The surface our antibody covers is built mostly from beta strands, with a loop and a short stretch of helix alongside, and it mixes charged side chains with hydrophobic ones. It belongs to a DUF2442 domain-containing protein from an unclassified Aequorivita. The structures and binding outcomes we follow all come from computation, and none has been measured.

Here is the target, possibly one domain of the full protein: MTSKIISFEFIKDYEVRISFDDGQKFEIDLAKYLGKGFARELLDKKKFGELYIEPGGGLAWPNGYDICPVFLRNIVDKEKSELST

And here is the starting Fv, with its VH and VL chains: VH: EVQLQESGPSLVKPSQTLSLTCSVTGDSITREYWSWIRKFPGNKLEYMGYISAGGGAKYHPSLKSRISITRDTSKNQYYLQLNSVTTEDTATYYCASHADGVWGAGTTVTVSS VL: DIVLTQSPATLSVTPGDSVSLSCRASQSAVNNVHWYQQKSHESPRLLIKYTDERASGIPSRFSGSGSGTDFTLSINSVETEDFGMYFCQQRFGFPYTFGGGTKLEIK

Here is the predicted structure of the unmutated complex.
Amino acid sequence: MTSKIISFEFIKDYEVRISFDDGQKFEIDLAKYLGKGFARELLDKKKFGELYIEPGGGLAWPNGYDICPVFLRNIVDKEKSELST
Amino acid sequence: EVQLQESGPSLVKPSQTLSLTCSVTGDSITREYWSWIRKFPGNKLEYMGYISAGGGAKYHPSLKSRISITRDTSKNQYYLQLNSVTTEDTATYYCASHADGVWGAGTTVTVSS
Amino acid sequence: DIVLTQSPATLSVTPGDSVSLSCRASQSAVNNVHWYQQKSHESPRLLIKYTDERASGIPSRFSGSGSGTDFTLSINSVETEDFGMYFCQQRFGFPYTFGGGTKLEIK
């Protein structure tokens, strides 16, 4: 499974909707991944809103924190598998 | 349920500043993005810009020199200011939630001497 | 700017007919296209978000499809309350843009 994030959109609070290059899309609450270290700065919604797509298709912020697209894809695939059972 | 209501003058003279208020109920304006959209005579819609959950604004490039979108979180309101208006700014102005896609009723503004 | 071209400009139908409205983008909007209905003297109402997801409270006779540059709103068995204007919007690339609209009218 190799997917790059090609677009995102803010929803509410720390939720974003992301789209992968294979056309799959999902909504995810990013707050769960901002709880430690310098990532905690991103709980400030002004800084959170500076989210961009980095080369390679991951999510990143100017403070240097990033989230790998494979990690996010695995979360979505796990959640879909659990719902289908 | 989110509700939005526009308020402001219905008539503005050329070269003056158009100022509109959007009053939001049912959710906090600090949770999402909020839009200003206008509909010209002839049914053409233009997305004017937004204010983010964090208070930053982004503007249509053609309006950037004369538009301002701001908010007052204590009143749960956000605002449109459009400077130096001309008759081409005559339109129905809507505020709208970005995430829920809910629009206000709209307010018609005529720019005329 | 991503230009959205809606066709046809006007669609005249009898209640009970099924119809499709086209929205074509000048460059890819991926899946970030939304459909609105606007009846006379009303504000726009969100019907379909993100190409194919019905908004809350929207009847199942409305559906959306497409990807990239070609998007369609389908109305299965048009009802008299469905007549009015339909707009597509893309929110993939800023400035966000709207199509010119399709008027759905009674034949």

Numbering is sequential along each chain, not by an antibody scheme. Antibody residues carry a VH or VL label, and unlabelled residues are the target's. Each candidate is compared with the parent sequence, meaning the best design so far.

## Candidate 1: VL 91

We begin in CDR-L3, with R to Y at VL position 91. The arginine forms a salt bridge with the target's E9.

This candidate underperforms badly in silico, and the antibody can no longer be placed on the target with confidence. Tyrosine is uncharged, so the likely cost is leaving E9 without its positive partner. We keep the arginine.

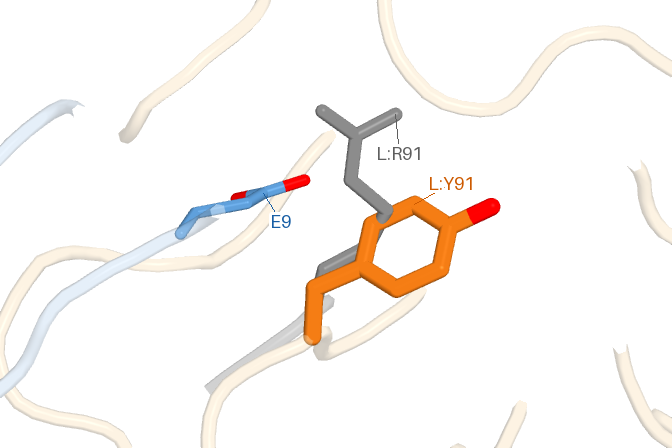
R to Y at VL position 91 beside E9, with the old side chain in gray, the new one in orange and the target in blue. Throughout, dashed lines are the polar contacts of just the one model drawn; the description keeps to bonds found in a majority of the models.

## Candidate 2: VH 31 and VL 53

Two swaps come together: R to K at VH position 31, and E to Y at VL position 53. The arginine, which lies near the like-charged K12, holds D13 through packing, a salt bridge and a hydrogen bond between backbones. The glutamate forms salt bridges with R17 and K25.

The pair is predicted to diminish binding sharply and is dropped. No reliable complex emerges. Disturbed charge pairing is plausible, but we cannot divide the blame.

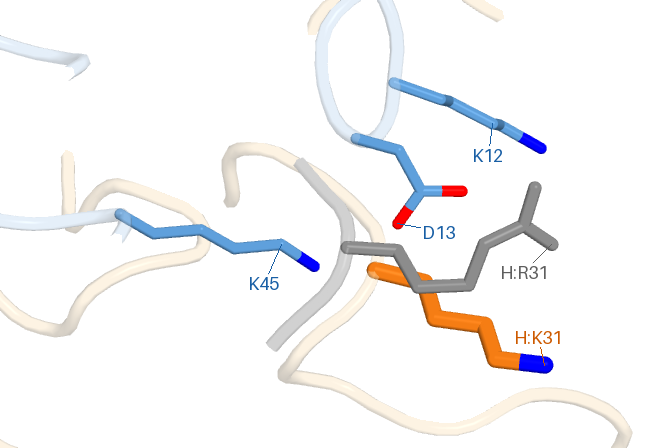
R to K at VH position 31, overlaid on the parent's pose, with K12, D13 and K45.

## Candidate 3: VH 32

Next is E to D at VH position 32, in CDR-H1, where the glutamate rests against K12.

The swap is predicted to be neutral. Aspartate keeps the charge and still touches K12, which may be why so little changes. VH H98 gains a hydrogen bond to the backbone of F10, without evident benefit, and the parent sequence stays.

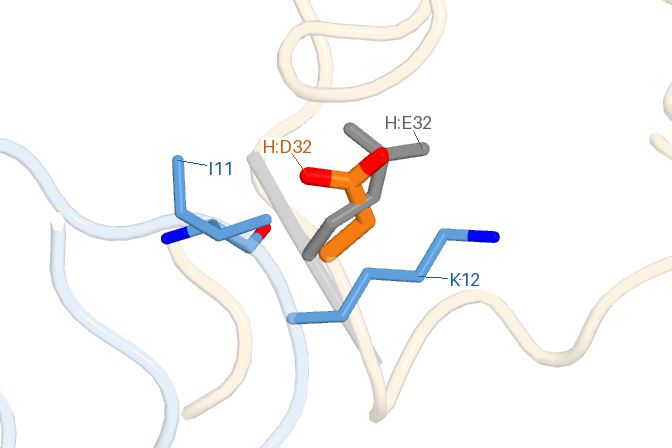
E to D at VH position 32, with I11 and K12.

## Candidate 4: VH 31 and VH 98

Here R to W at VH position 31 accompanies H to Y at VH position 98. The arginine is D13's partner, while the histidine, in CDR-H3, lies against E9 and hydrogen bonds to it.

Together they are predicted to be strongly deleterious, leaving no trustworthy pose. Larger, neutral rings may suit these acidic residues poorly, though neither swap is isolated. Neither is kept.

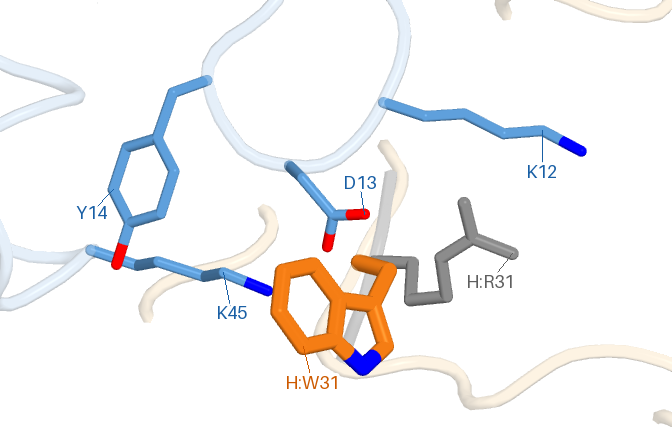
R to W at VH position 31, overlaid on the parent's pose, with K12, D13, Y14 and K45.

## Candidate 5: VH 33

Now consider Y to I at VH position 33. This CDR-H1 tyrosine packs against F10.

In silico, the candidate underperforms by a wide margin, and its placement is uncertain. Isoleucine is hydrophobic but short and branched, so it probably cannot reproduce the contact that a broad ring makes with F10. The tyrosine stays.

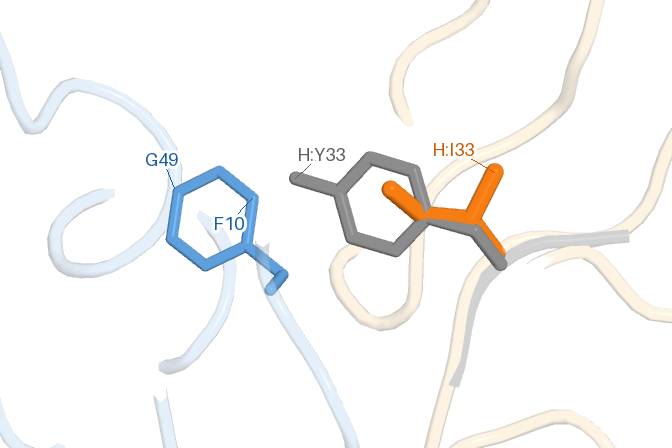
Y to I at VH position 33, with F10 and G49.

## Candidate 6: VL 52

In CDR-L2 we have D to N at VL position 52. The aspartate makes a salt bridge with K25.

The swap is predicted to diminish binding, so we set it aside. There is no dependable structure to inspect, but asparagine has nearly the same shape as aspartate, which points to the missing charge.

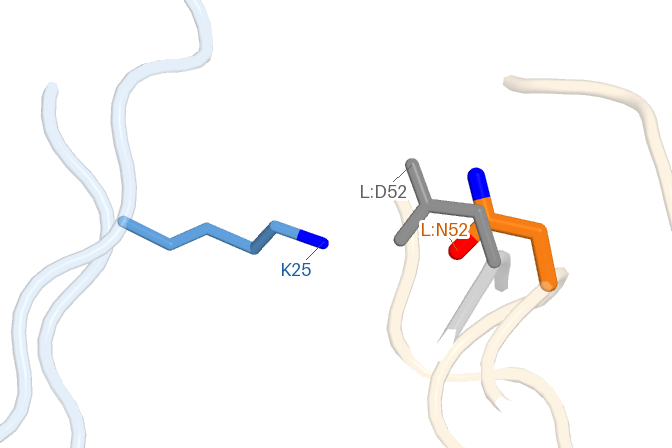
D to N at VL position 52, with K25.

## Candidate 7: VH 33 and VL 91

This candidate combines Y to R at VH position 33 with R to Y at VL position 91. The old residues supply the packing against F10 and the salt bridge to E9, respectively.

It underperforms heavily in silico, yields no convincing pose and is discarded. The VL swap was already very costly alone, so we learn little about the VH swap.

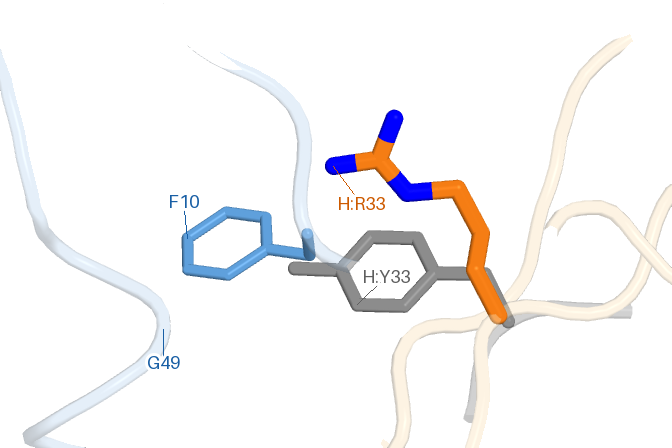
Y to R at VH position 33, with F10 and G49.

## Candidate 8: VL 50

Take Y to S at VL position 50, in CDR-L2. The tyrosine packs against E9 and R17, hydrogen bonds to E9, and has a backbone hydrogen bond to K25.

This swap is predicted to boost binding, and it enters the parent sequence. Serine keeps the backbone bond, sits against R17 and K25, and adds its own hydrogen bond to K25. E9 gains a hydrogen bond from VL H34 and loses the one from VH H98. Perhaps the smaller side chain lets VL settle more comfortably, even though like charges now approach: VL K49 nears R17, and VL E53 nears E27.

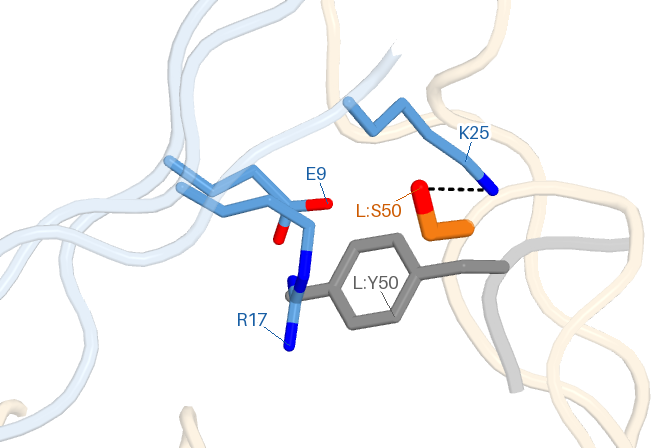
Y to S at VL position 50, with E9, R17 and K25.

## Candidate 9: VH 31

We now see R to K at VH position 31 by itself. The arginine still has its salt bridge, packing and backbone bond with D13.

Lysine is predicted to be deleterious and is not retained. It preserves the packing and the backbone bond, but the salt bridge disappears. Positive charge alone seems insufficient, and D13 may need the reach and shape of arginine's guanidinium group.

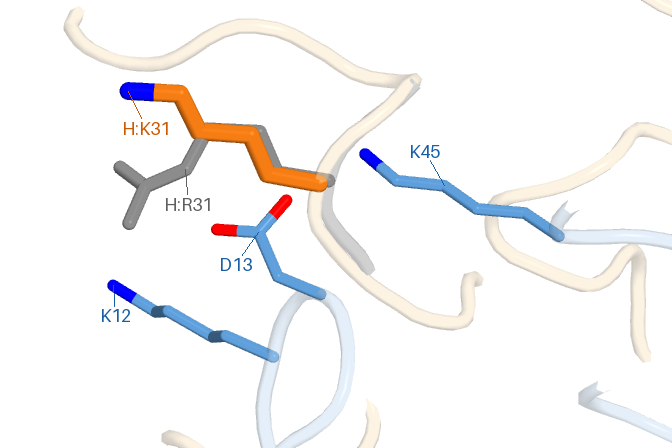
R to K at VH position 31, with K12, D13 and K45.

## Candidate 10: VH 31

The same arginine, paired with D13 and close to K12, is replaced again: R to L at VH position 31.

The prediction is for greatly diminished binding, with no well-defined complex. Leucine removes any repulsion from K12, but giving up the salt bridge to D13 apparently matters much more. Arginine remains.

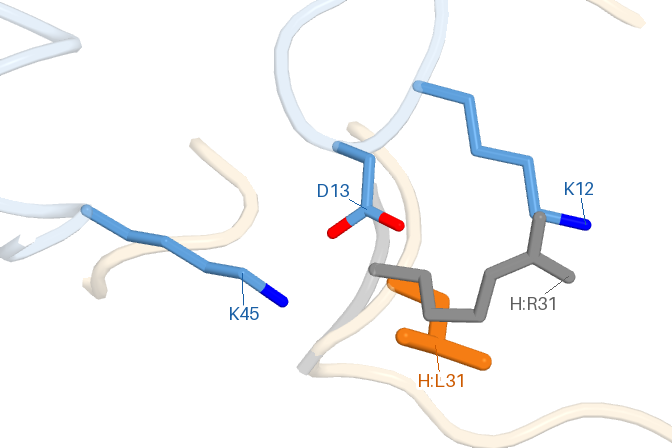
R to L at VH position 31, with K12, D13 and K45.

## Candidate 11: VL 52

Next comes D to R at VL position 52, where the aspartate pairs with K25.

This candidate severely underperforms the parent sequence in silico and is dropped. Its pose is unresolved, but the chemistry suggests a trend: removing the negative charge hurts, and presenting a bulky positive group to K25 hurts badly.

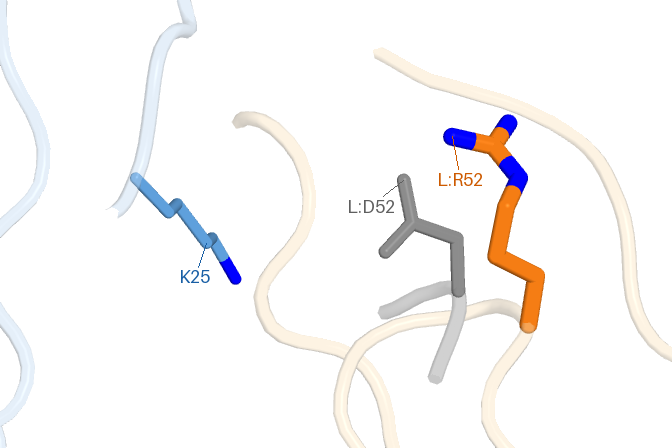
D to R at VL position 52, with K25.

## Candidate 12: VL 32 and VL 52

Here N to Y at VL position 32 joins D to S at VL position 52. The asparagine, in CDR-L1, now rests against E9, and the aspartate has its salt bridge to K25.

The combination is predicted to be highly deleterious, with no credible pose, and neither swap survives. Losing the charge opposite K25 probably contributes. The tyrosine might also crowd E9, but we cannot separate the effects.

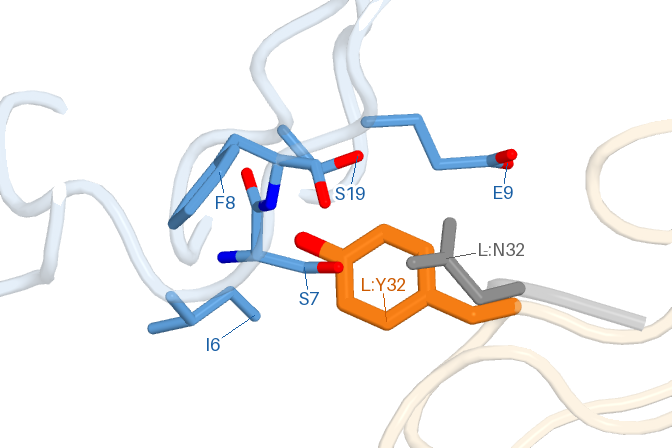
N to Y at VL position 32, overlaid on the parent's pose, with I6, S7, F8, E9 and S19.

## Candidate 13: VL 31 and VL 53

Now we have N to F at VL position 31 and E to W at VL position 53. The asparagine hydrogen bonds to S19 and touches K25. The glutamate makes a salt bridge with K25 and lies near the like-charged E27.

The candidate outperforms its parent in silico, and both swaps carry forward. Phenylalanine lies against G23 and K25, while tryptophan spreads across R17, K25, F26 and E27. The framework residue VL K49 gains a salt bridge to E27, and VL S50 loses its side-chain hydrogen bond to K25. Broader packing and less charge repulsion may outweigh the lost polar contacts, though neither swap can take the credit alone.

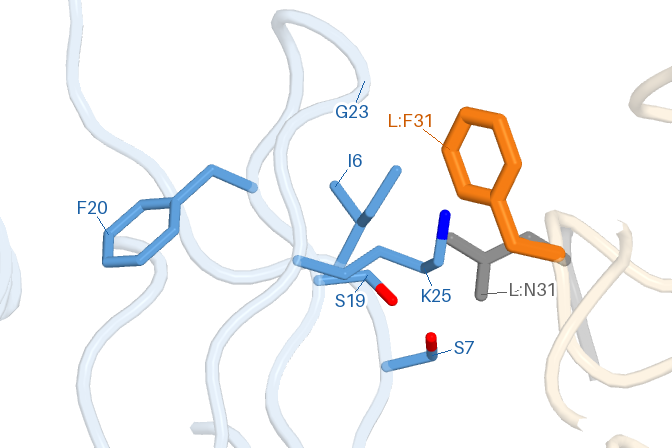
N to F at VL position 31, with target residues including S19, G23 and K25.

## Candidate 14: VH 31

On this new parent sequence comes R to K at VH position 31. The arginine's contacts with D13 are unchanged.

Once more, lysine is predicted to diminish binding and is left behind. It again keeps the packing and backbone bond without the salt bridge, supporting the idea that arginine's geometry matters.

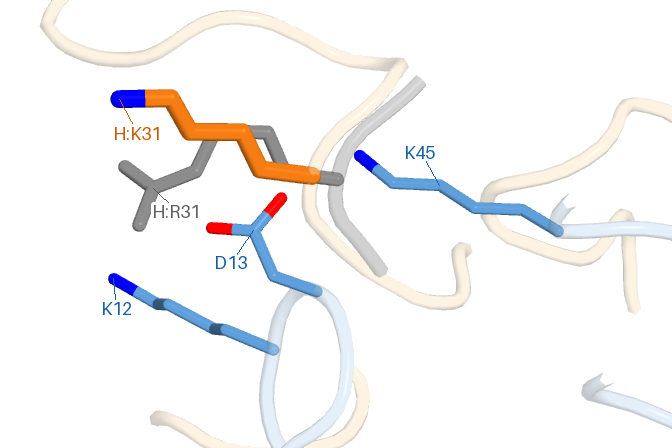
R to K at VH position 31, beside K12, D13 and K45.

## Candidate 15: VH 32

We also revisit E to D at VH position 32, where the glutamate still leans on K12.

This time the swap is predicted to be beneficial, and it joins the parent sequence. Aspartate stays against K12, VH H98 hydrogen bonds to the backbone of F10, and VL S50 recovers its bond to K25. The shorter side chain may let its neighbors fit better. However, the F10 bond also appears in the neutral candidate 3, so the benefit seems to depend on the intervening swaps, in a way the contacts only partly explain.

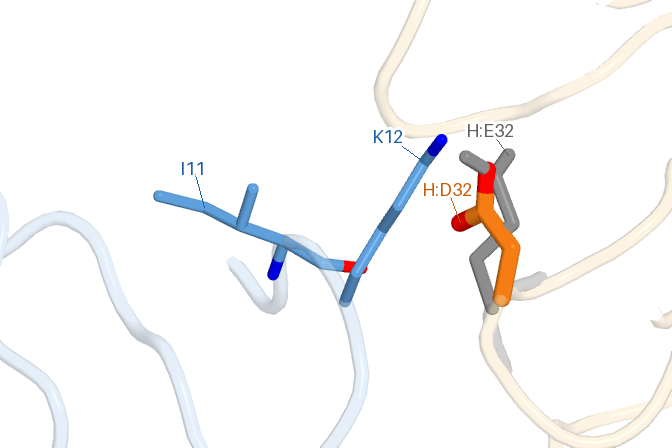
E to D at VH position 32, beside I11 and K12.

## Candidate 16: VH 98 and VL 31

Here H to D at VH position 98 comes with F to V at VL position 31. The histidine bonds to the backbone of F10, and the phenylalanine covers G23 and K25.

These swaps are predicted to diminish binding substantially, and both are discarded. Aspartate finds no consistent partner, valine only grazes S19 and K25, and VL S50 loses its packing against R17. Both replacements may be too short, although their separate costs are unknown.

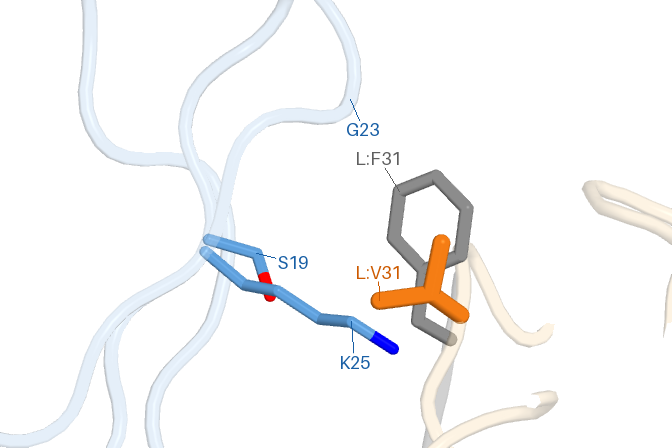
F to V at VL position 31, with S19, G23 and K25.

## What the predictions favor

The best design overall is candidate 15: VH: EVQLQESGPSLVKPSQTLSLTCSVTGDSITRDYWSWIRKFPGNKLEYMGYISAGGGAKYHPSLKSRISITRDTSKNQYYLQLNSVTTEDTATYYCASHADGVWGAGTTVTVSS VL: DIVLTQSPATLSVTPGDSVSLSCRASQSAVFNVHWYQQKSHESPRLLIKSTDWRASGIPSRFSGSGSGTDFTLSINSVETEDFGMYFCQQRFGFPYTFGGGTKLEIK

It carries Y to S at VL position 50, N to F at VL position 31, E to W at VL position 53, and E to D at VH position 32. It far outperforms the starting Fv in silico, and its interface is modelled with confidence.

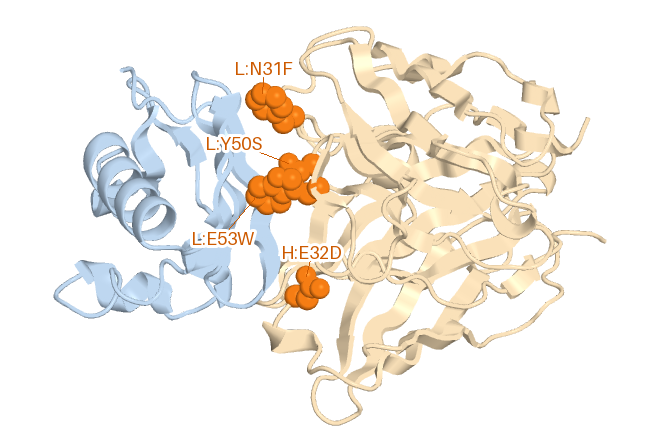
The final complex, with the target in pale blue, the antibody in pale orange, and side chains that differ from the start as orange spheres.

For this target, the predictions favor specific charge partners: arginine at VH 31 for D13, arginine at VL 91 for E9, and aspartate at VL 52 for K25. K12 has acidic neighbors too. VH D27 and VH D100 form salt bridges with it, though neither is varied here, and aspartate is preferred at VH 32 once the VL swaps are present.

Around those charges, the predictions favor rings: tyrosine at VH 33 against F10 and, as a pair, phenylalanine at VL 31 and tryptophan at VL 53 around K25. A small serine suits VL 50. Histidine at VH 98 reaches the backbone of F10, although it is only ever replaced alongside another swap.

The changes to avoid, by these predictions, are neutralizing or reversing the charge partners of D13, E9 and K25, giving up the ring at VH 33, and treating lysine as a stand-in for arginine at VH 31.